# Shaping a nanobody against a family 9 glycosyl transferase

The starting design is a 113-residue nanobody that sits against a largely helical patch of a family 9 glycosyl transferase, using mainly its CDR1 and CDR2 loops.

Target sequence: MLLIAPWCKKLINGKENPKNYPWWPELISLIDEPIIQVGVAGELQLVPDFRQNLSIAELTKLLSISRTWISCDSFFQHLAWDVGKPGIVLWSVSDPKIFGHPENTNLLKDRSCLAPNQFLWWEQTEHDKEKFVRPEQVIPHLR

Starting nanobody: QVQLVESGGGLVQPGRSLRLSCAASGYTGRIYKMAWYRQAPGKQRELVASIYPGGYTLYADSVKGRFTISRDNGKNTVYLQMNSLKPEDTAVYYCNVNGESYWGQGTQVTVSS

Here is the predicted structure of the unmutated complex.
Amino acid sequence: MLLIAPWCKKLINGKENPKNYPWWPELISLIDEPIIQVGVAGELQLVPDFRQNLSIAELTKLLSISRTWISCDSFFQHLAWDVGKPGIVLWSVSDPKIFGHPENTNLLKDRSCLAPNQFLWWEQTEHDKEKFVRPEQVIPHLR
Amino acid sequence: QVQLVESGGGLVQPGRSLRLSCAASGYTGRIYKMAWYRQAPGKQRELVASIYPGGYTLYADSVKGRFTISRDNGKNTVYLQMNSLKPEDTAVYYCNVNGESYWGQGTQVTVSS
Repeated sequence: MLLIAPWCKKLINGKENPKNYPWWPELISLIDEPIIQVGVAGELQLVPDFRQNLSIAELTKLLSISRTWISCDSFFQHLAWDVGKPGIVLWSVSDPKIFGHPENTNLLKDRSCLAPNQFLWWEQTEHDKEKFVRPEQVIPHLR
Repeated sequence: QVQLVESGGGLVQPGRSLRLSCAASGYTGRIYKMAWYRQAPGKQRELVASIYPGGYTLYADSVKGRFTISRDNGKNTVYLQMNSLKPEDTAVYYCNVNGESYWGQGTQVTVSS
């Protein structure tokens, strides 16, 4: 089965996190295997099996038995790196050369999408769906 | 050569606080994680706290709510704020970069009445 960690943390100003991948429904529709979503209570549910507020131990166990995973630039991809489970990270405005791990498949549409200051609060960056790869660019990496 | 220099340890009474610092020098690779470990006499070295790029943190259950890991943005310095210290926290504390096999001499923390 495949894990998804689709949502980054909520911003204090209530705006959408500019790192949130906007085409999850389209991407999920192209996946022909069981999907488990992980995240926190209150996040939008995208698949029937949504496991909320798992402990680090529970997340680690779930990662170890998964085939692979897909996430945004969130804590999840760092935990997966520690577990030694490579996966796919969908980048937009944050720089995978700074925040990413080379063992993962880091899908960044273009370096011109990167925010000019990588250490600002993300509340200052608007969400732009055009800064993400399309679902059909993700699917070849799931094989 | 990589050098890790831990500091800030000492002898303190239970319930008190200490702040540990670690400077990593000579490191030429990219830092994906900095961490604190500790080793008590006769025990294996154990993870205390980790910090990742973007400020994400992870703590051992025994220190949650009492210890805080931090680092300077873009610097190779990591800190551990240790509050409400207990005798069980007595150990030599070591910092680490990327989970690699480079270790300094550590800094002794002793919590005793």

Residues are numbered sequentially along each chain, not by an antibody convention. All structures and binding outcomes here are computed, and none has been measured.

In CDR2, the nanobody's Tyr52, Pro53, Tyr56 and Leu58 cover a surface that includes the target's Ile56, Phe75, His78 and Phe99. In CDR1, Tyr32 rests against the target's Trp81, Lys33 forms a salt bridge with its Asp82, and Arg30 hydrogen-bonds to its backbone. Each candidate is compared with the baseline, the best design so far. Edited residues always belong to the nanobody, and the residues they contact belong to the target.

## The tyrosines and their neighbours

Candidate 1 combines Tyr32→Ser, Tyr52→Phe and Tyr56→Phe. Tyr32 touches Trp81, His101 and Pro102. Tyr52 lies against Phe75 and His78 and hydrogen-bonds to Asp82, while Tyr56 meets Ser74, Phe75 and His78. The candidate ranks lower and cannot be placed reliably on the target. Losing a ring at 32 or the hydroxyl at 52 could matter, but the edits cannot be separated.

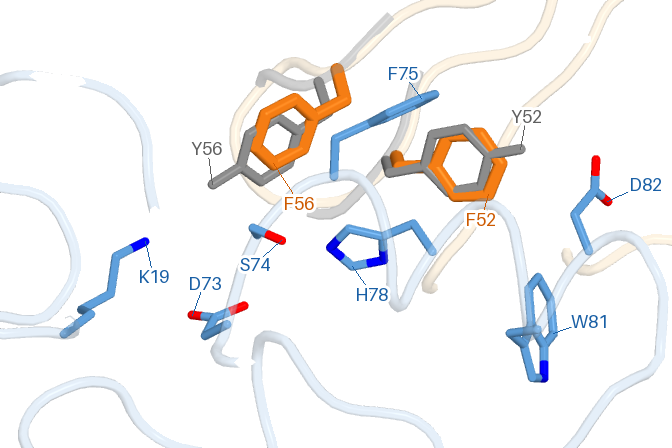
Tyr56→Phe and Tyr52→Phe near the target's Phe75, His78 and Asp82, with old side chains gray, new ones orange and target residues blue. The close-ups each come from a single predicted structure, whose polar contacts are dashed; the description keeps to bonds found in a majority of the models.

Candidate 2 makes Gly54→Leu, where the glycine only grazes Phe99. Predicted affinity falls, and the pose becomes uncertain. So slight a contact explains little, though the loop may need glycine's flexibility or lack room for leucine.

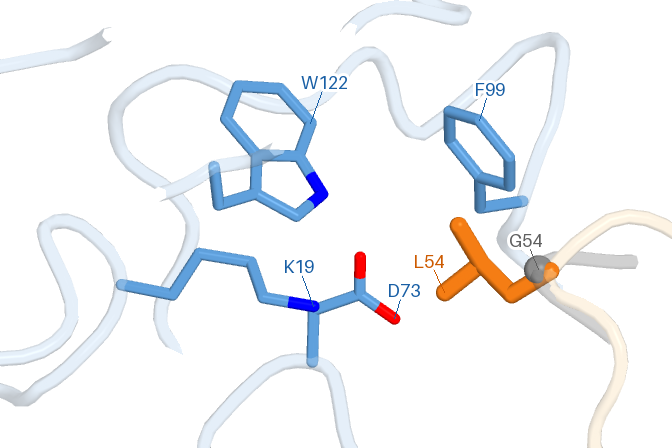
Gly54→Leu overlaid on the baseline pose, near the target's Phe99 and Trp122.

In candidate 3, Tyr56→Ser replaces the ring lying against Ser74, Phe75 and His78. Predicted binding is reduced, with no dependable placement. Serine is probably too small to cover the surface that tyrosine covers in this pose.

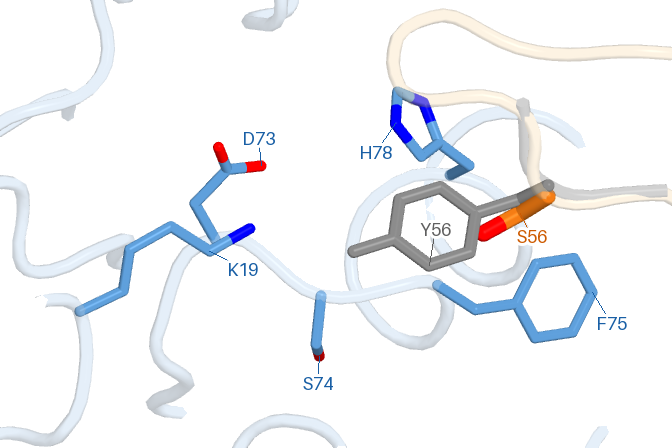
Tyr56→Ser overlaid on the baseline pose, beside the target's Ser74, Phe75 and His78.

Candidate 4 carries Tyr32→Arg, Tyr52→Phe and, in CDR3, Asn98→Ile. The tyrosines contact Trp81 and Asp82 respectively, among other residues, and Asn98 just brushes Trp81. This combination ranks lower, and its new contacts are unresolved. Phenylalanine cannot hydrogen-bond to Asp82, but either of the other edits could also be responsible.

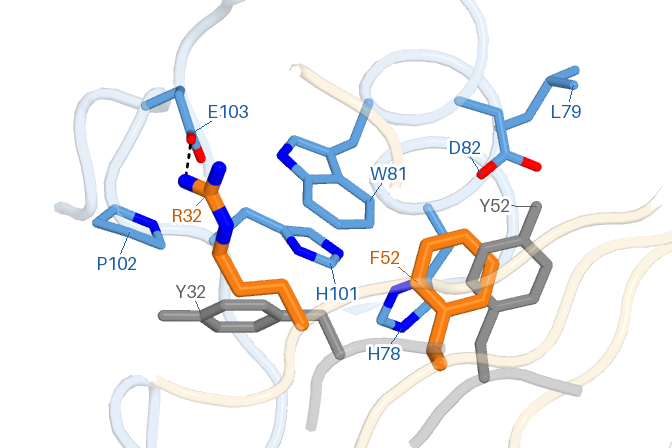
Tyr52→Phe and Tyr32→Arg among the target's His78, Trp81, Asp82 and His101.

## The loops around the target's His78 and Trp81

Candidate 5 makes Pro53→Val. The proline touches His78 and Phe99, and its backbone hydrogen-bonds to His78. Predicted affinity rises sharply, and this candidate becomes the baseline. Valine keeps the hydrogen bond and the Phe99 contact but no longer packs against His78. The contacts alone do not explain the gain; removing proline's backbone constraint may let the loop settle while keeping a nonpolar group beside Phe99.

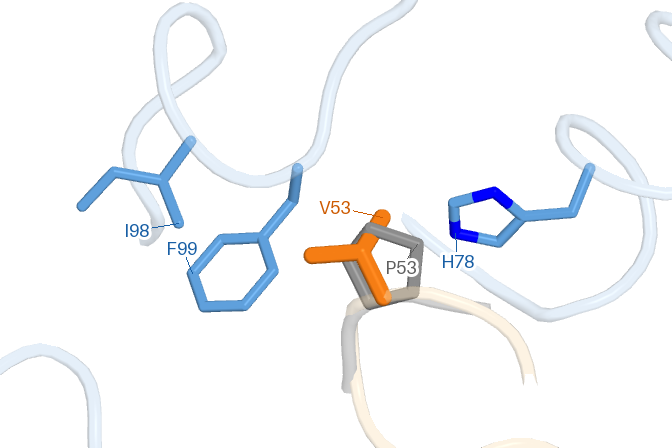
Pro53→Val beside the target's His78, Ile98 and Phe99.

Candidate 6 combines Val53→Pro, Gly54→Asn and Leu58→Ile. Val53 meets His78 and Phe99, Gly54 skims Phe99, and Leu58 rests on Ile56 and Phe75. It ranks far lower and has no trustworthy pose. Undoing the valine edit plausibly contributes, leaving the effects of the other two unknown.

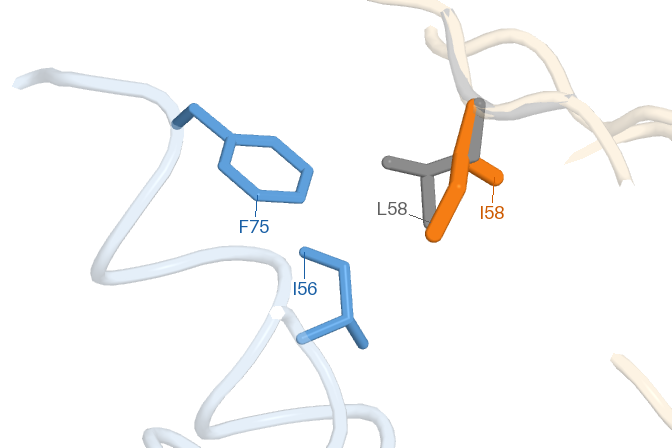
Leu58→Ile overlaid on the baseline pose, next to the target's Ile56 and Phe75.

Candidate 7 changes only Asn98→Met, at a residue that now lies against Trp81. Predicted binding is greatly reduced, and the binding mode is unclear. Methionine often suits aromatic neighbours, so the contact offers no obvious explanation. A small polar residue may better support this short CDR3.

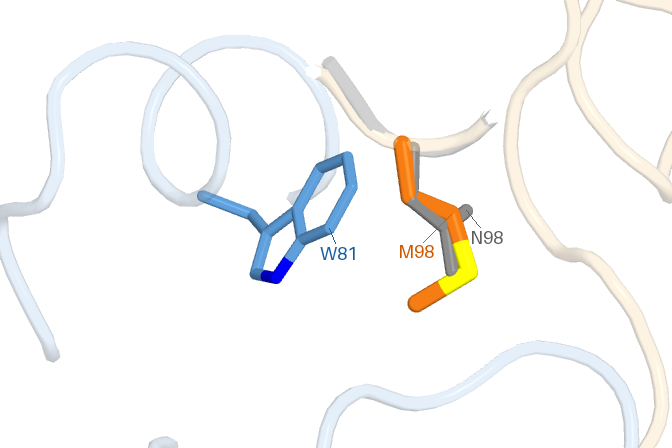
Asn98→Met overlaid on the baseline pose, beside the target's Trp81.

Candidate 8 rewrites consecutive positions with Tyr52→Leu, Val53→Asp and Gly54→Leu. The original residues span Phe75, His78, Asp82 and Phe99. Predicted affinity falls steeply, and no convincing complex emerges. Leu54 is already unfavorable alone in the starting design, and a lost hydrogen bond to Asp82 or a charge beside Phe99 could add to the cost.

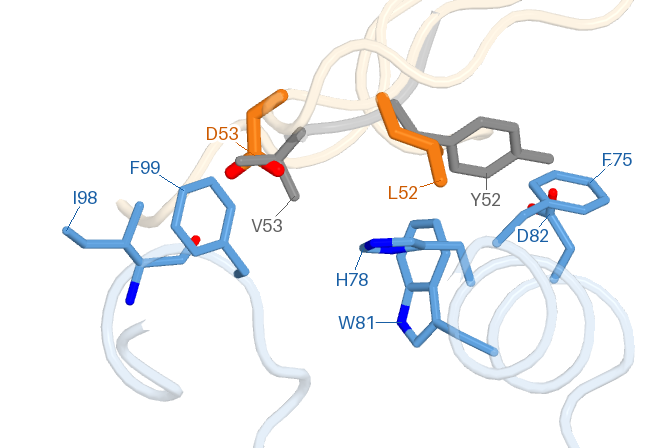
Tyr52→Leu and Val53→Asp overlaid on the baseline pose, near the target's His78, Asp82 and Phe99.

## The flanks near the target's Phe75 and Lys97

Candidate 9 brings together Arg30→Lys, Tyr52→Met and Tyr56→Leu. Arg30 hydrogen-bonds to the Lys97 backbone, and both tyrosines lie against Phe75 and His78, with Tyr52 also bonding to Asp82. The design ranks far lower, without a reliable orientation. Giving up both rings may leave this face poorly covered, although no single edit can be blamed.

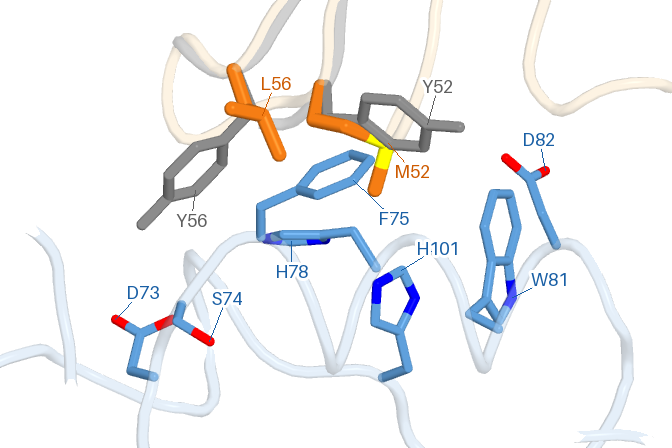
Tyr52→Met and Tyr56→Leu overlaid on the baseline pose, facing the target's Phe75, His78 and Asp82.

Candidate 10 makes Tyr56→His, again at the contact with Ser74, Phe75 and His78. Predicted binding is much reduced, and the placement is doubtful. With its neighbours unchanged, the smaller, more polar ring apparently cannot stand in for tyrosine.

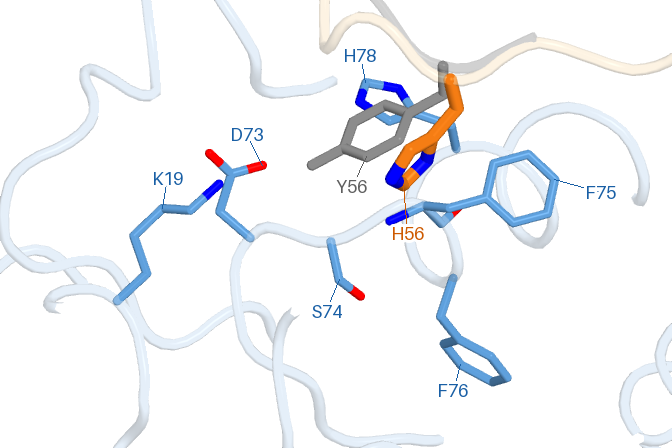
Tyr56→His overlaid on the baseline pose, near the target's Ser74, Phe75 and His78.

Candidate 11 combines Arg30→Tyr, Tyr56→Glu and Leu58→Ser. These replace the hydrogen bond to the Lys97 backbone, the ring against Ser74, Phe75 and His78, and the leucine on Ile56 and Phe75. It ranks higher, and all three edits join Val53 in the new baseline.

The nanobody shifts on the target. Tyr30 now lies against His78 and Phe99, Glu56 touches Phe75, and Ser58 touches Ile56. Tyr32 gives up Pro102 but gains His78 and a hydrogen bond to Asp82. Lys33 leaves Trp81, and Val53 loses its backbone hydrogen bond to His78. Aromatic packing from CDR1 may compensate for the smaller CDR2 side chains, which would explain why Tyr56 is dispensable here. The credit belongs to the combination.

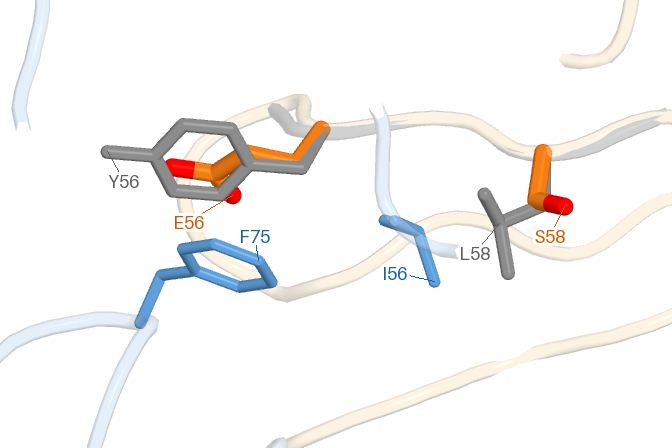
Tyr56→Glu and Leu58→Ser by the target's Ile56 and Phe75, with the previous nanobody overlaid on the new pose.

## The contacts around the target's Asp82

Candidate 12 carries Tyr32→Asn, Tyr52→His and Gly54→Gln. Both tyrosines hydrogen-bond to Asp82 and contact His78, while Gly54 lies at the fringe near Lys9. Predicted affinity falls sharply, leaving the pose undetermined. Asparagine and histidine can donate hydrogen bonds, but may lack the reach to do so here.

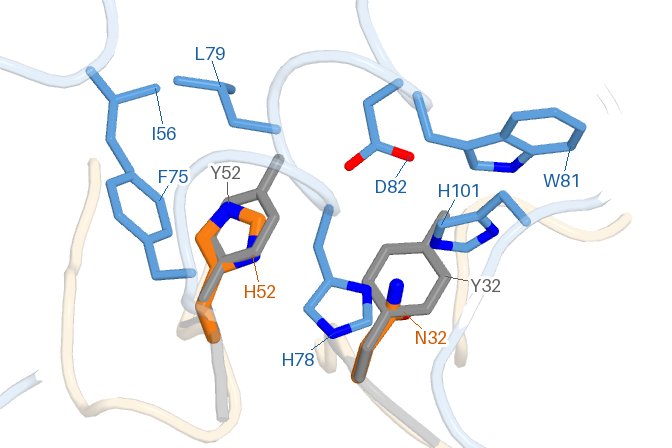
Tyr32→Asn and Tyr52→His overlaid on the baseline pose, around the target's His78, Trp81 and Asp82.

Candidate 13 isolates Tyr32→Ser. The tyrosine nestles among His78, Trp81 and His101 and bonds to Asp82. The candidate ranks far lower, and its contacts cannot be assigned. Serine keeps a hydroxyl, so the likely requirement is the ring, which fills the space and carries that hydroxyl to Asp82.

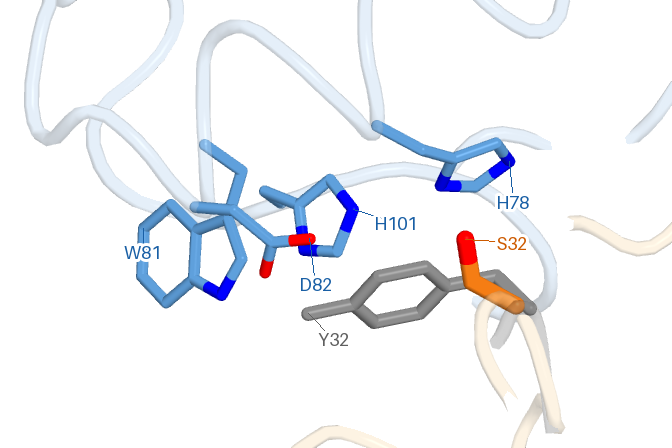
Tyr32→Ser overlaid on the baseline pose, among the target's His78, Trp81, Asp82 and His101.

Candidate 14 makes Tyr30→Leu, Tyr32→Asn and Tyr52→Val. Tyr30 covers His78 and Phe99, and the other two converge on Asp82. Predicted binding is greatly reduced, with no credible docking arrangement. Much of the aromatic surface disappears at once, so this says little about position 30 alone.

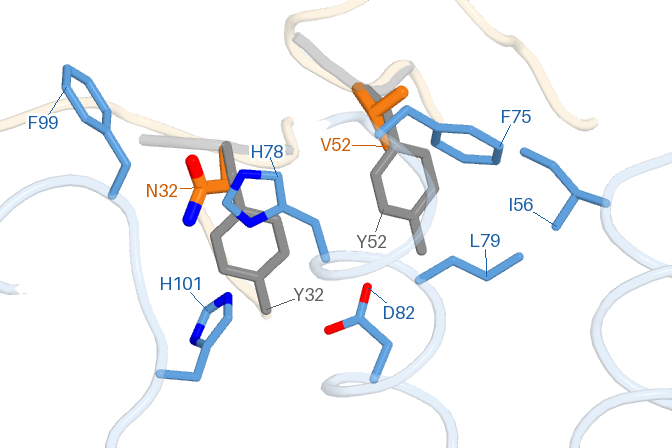
Tyr52→Val and Tyr32→Asn overlaid on the baseline pose, near the target's Phe75, His78 and Asp82.

Candidate 15 makes Tyr52→Lys, where tyrosine touches Ile56, Phe75, His78 and Leu79 and hydrogen-bonds to Asp82. Predicted affinity falls a long way, and the model cannot settle on a pose. Lysine could in principle pair with Asp82, but its flexible, charged chain probably fits the nonpolar surroundings poorly.

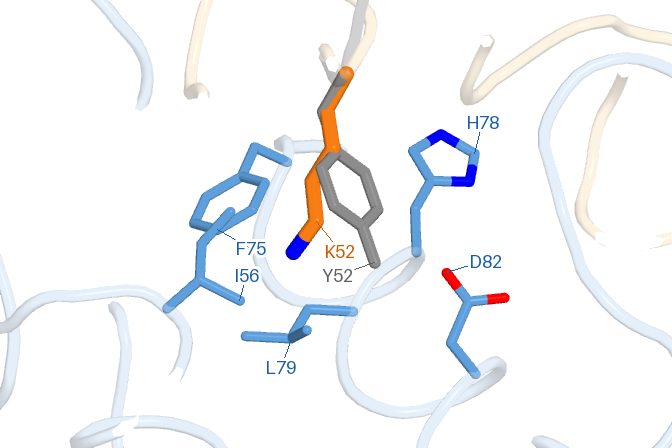
Tyr52→Lys overlaid on the baseline pose, beside the target's Ile56, Phe75, Leu79 and Asp82.

## What this target asks of a binder

The best design is candidate 11, carrying Arg30→Tyr, Pro53→Val, Tyr56→Glu and Leu58→Ser. It ranks far higher than the start, and its interface is predicted with moderate confidence.

Final nanobody: QVQLVESGGGLVQPGRSLRLSCAASGYTGYIYKMAWYRQAPGKQRELVASIYVGGETSYADSVKGRFTISRDNGKNTVYLQMNSLKPEDTAVYYCNVNGESYWGQGTQVTVSS

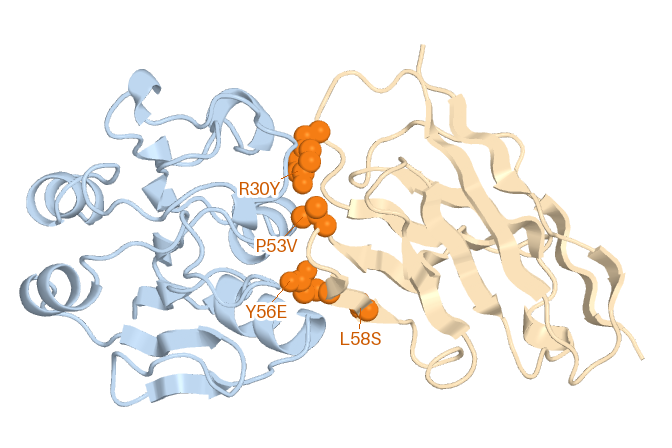
The final complex, with the target pale blue, the nanobody pale orange and side chains that differ from the start as orange spheres.

The predictions favor aromatic packing around the target's His78, with polar groups converging on its Asp82. The nanobody's Tyr32 and Tyr52 supply both, and Lys33, which is never edited, adds a salt bridge. Valine is favored over proline at position 53, at least in the original pose. A tyrosine at 30, facing the target's Phe99, is favored together with Glu56 and Ser58, though none is tested alone.

The predictions argue against replacing Tyr32 or Tyr52, enlarging Gly54, putting a nonpolar residue in place of Asn98, or swapping Tyr56 for a smaller side chain without accompanying changes.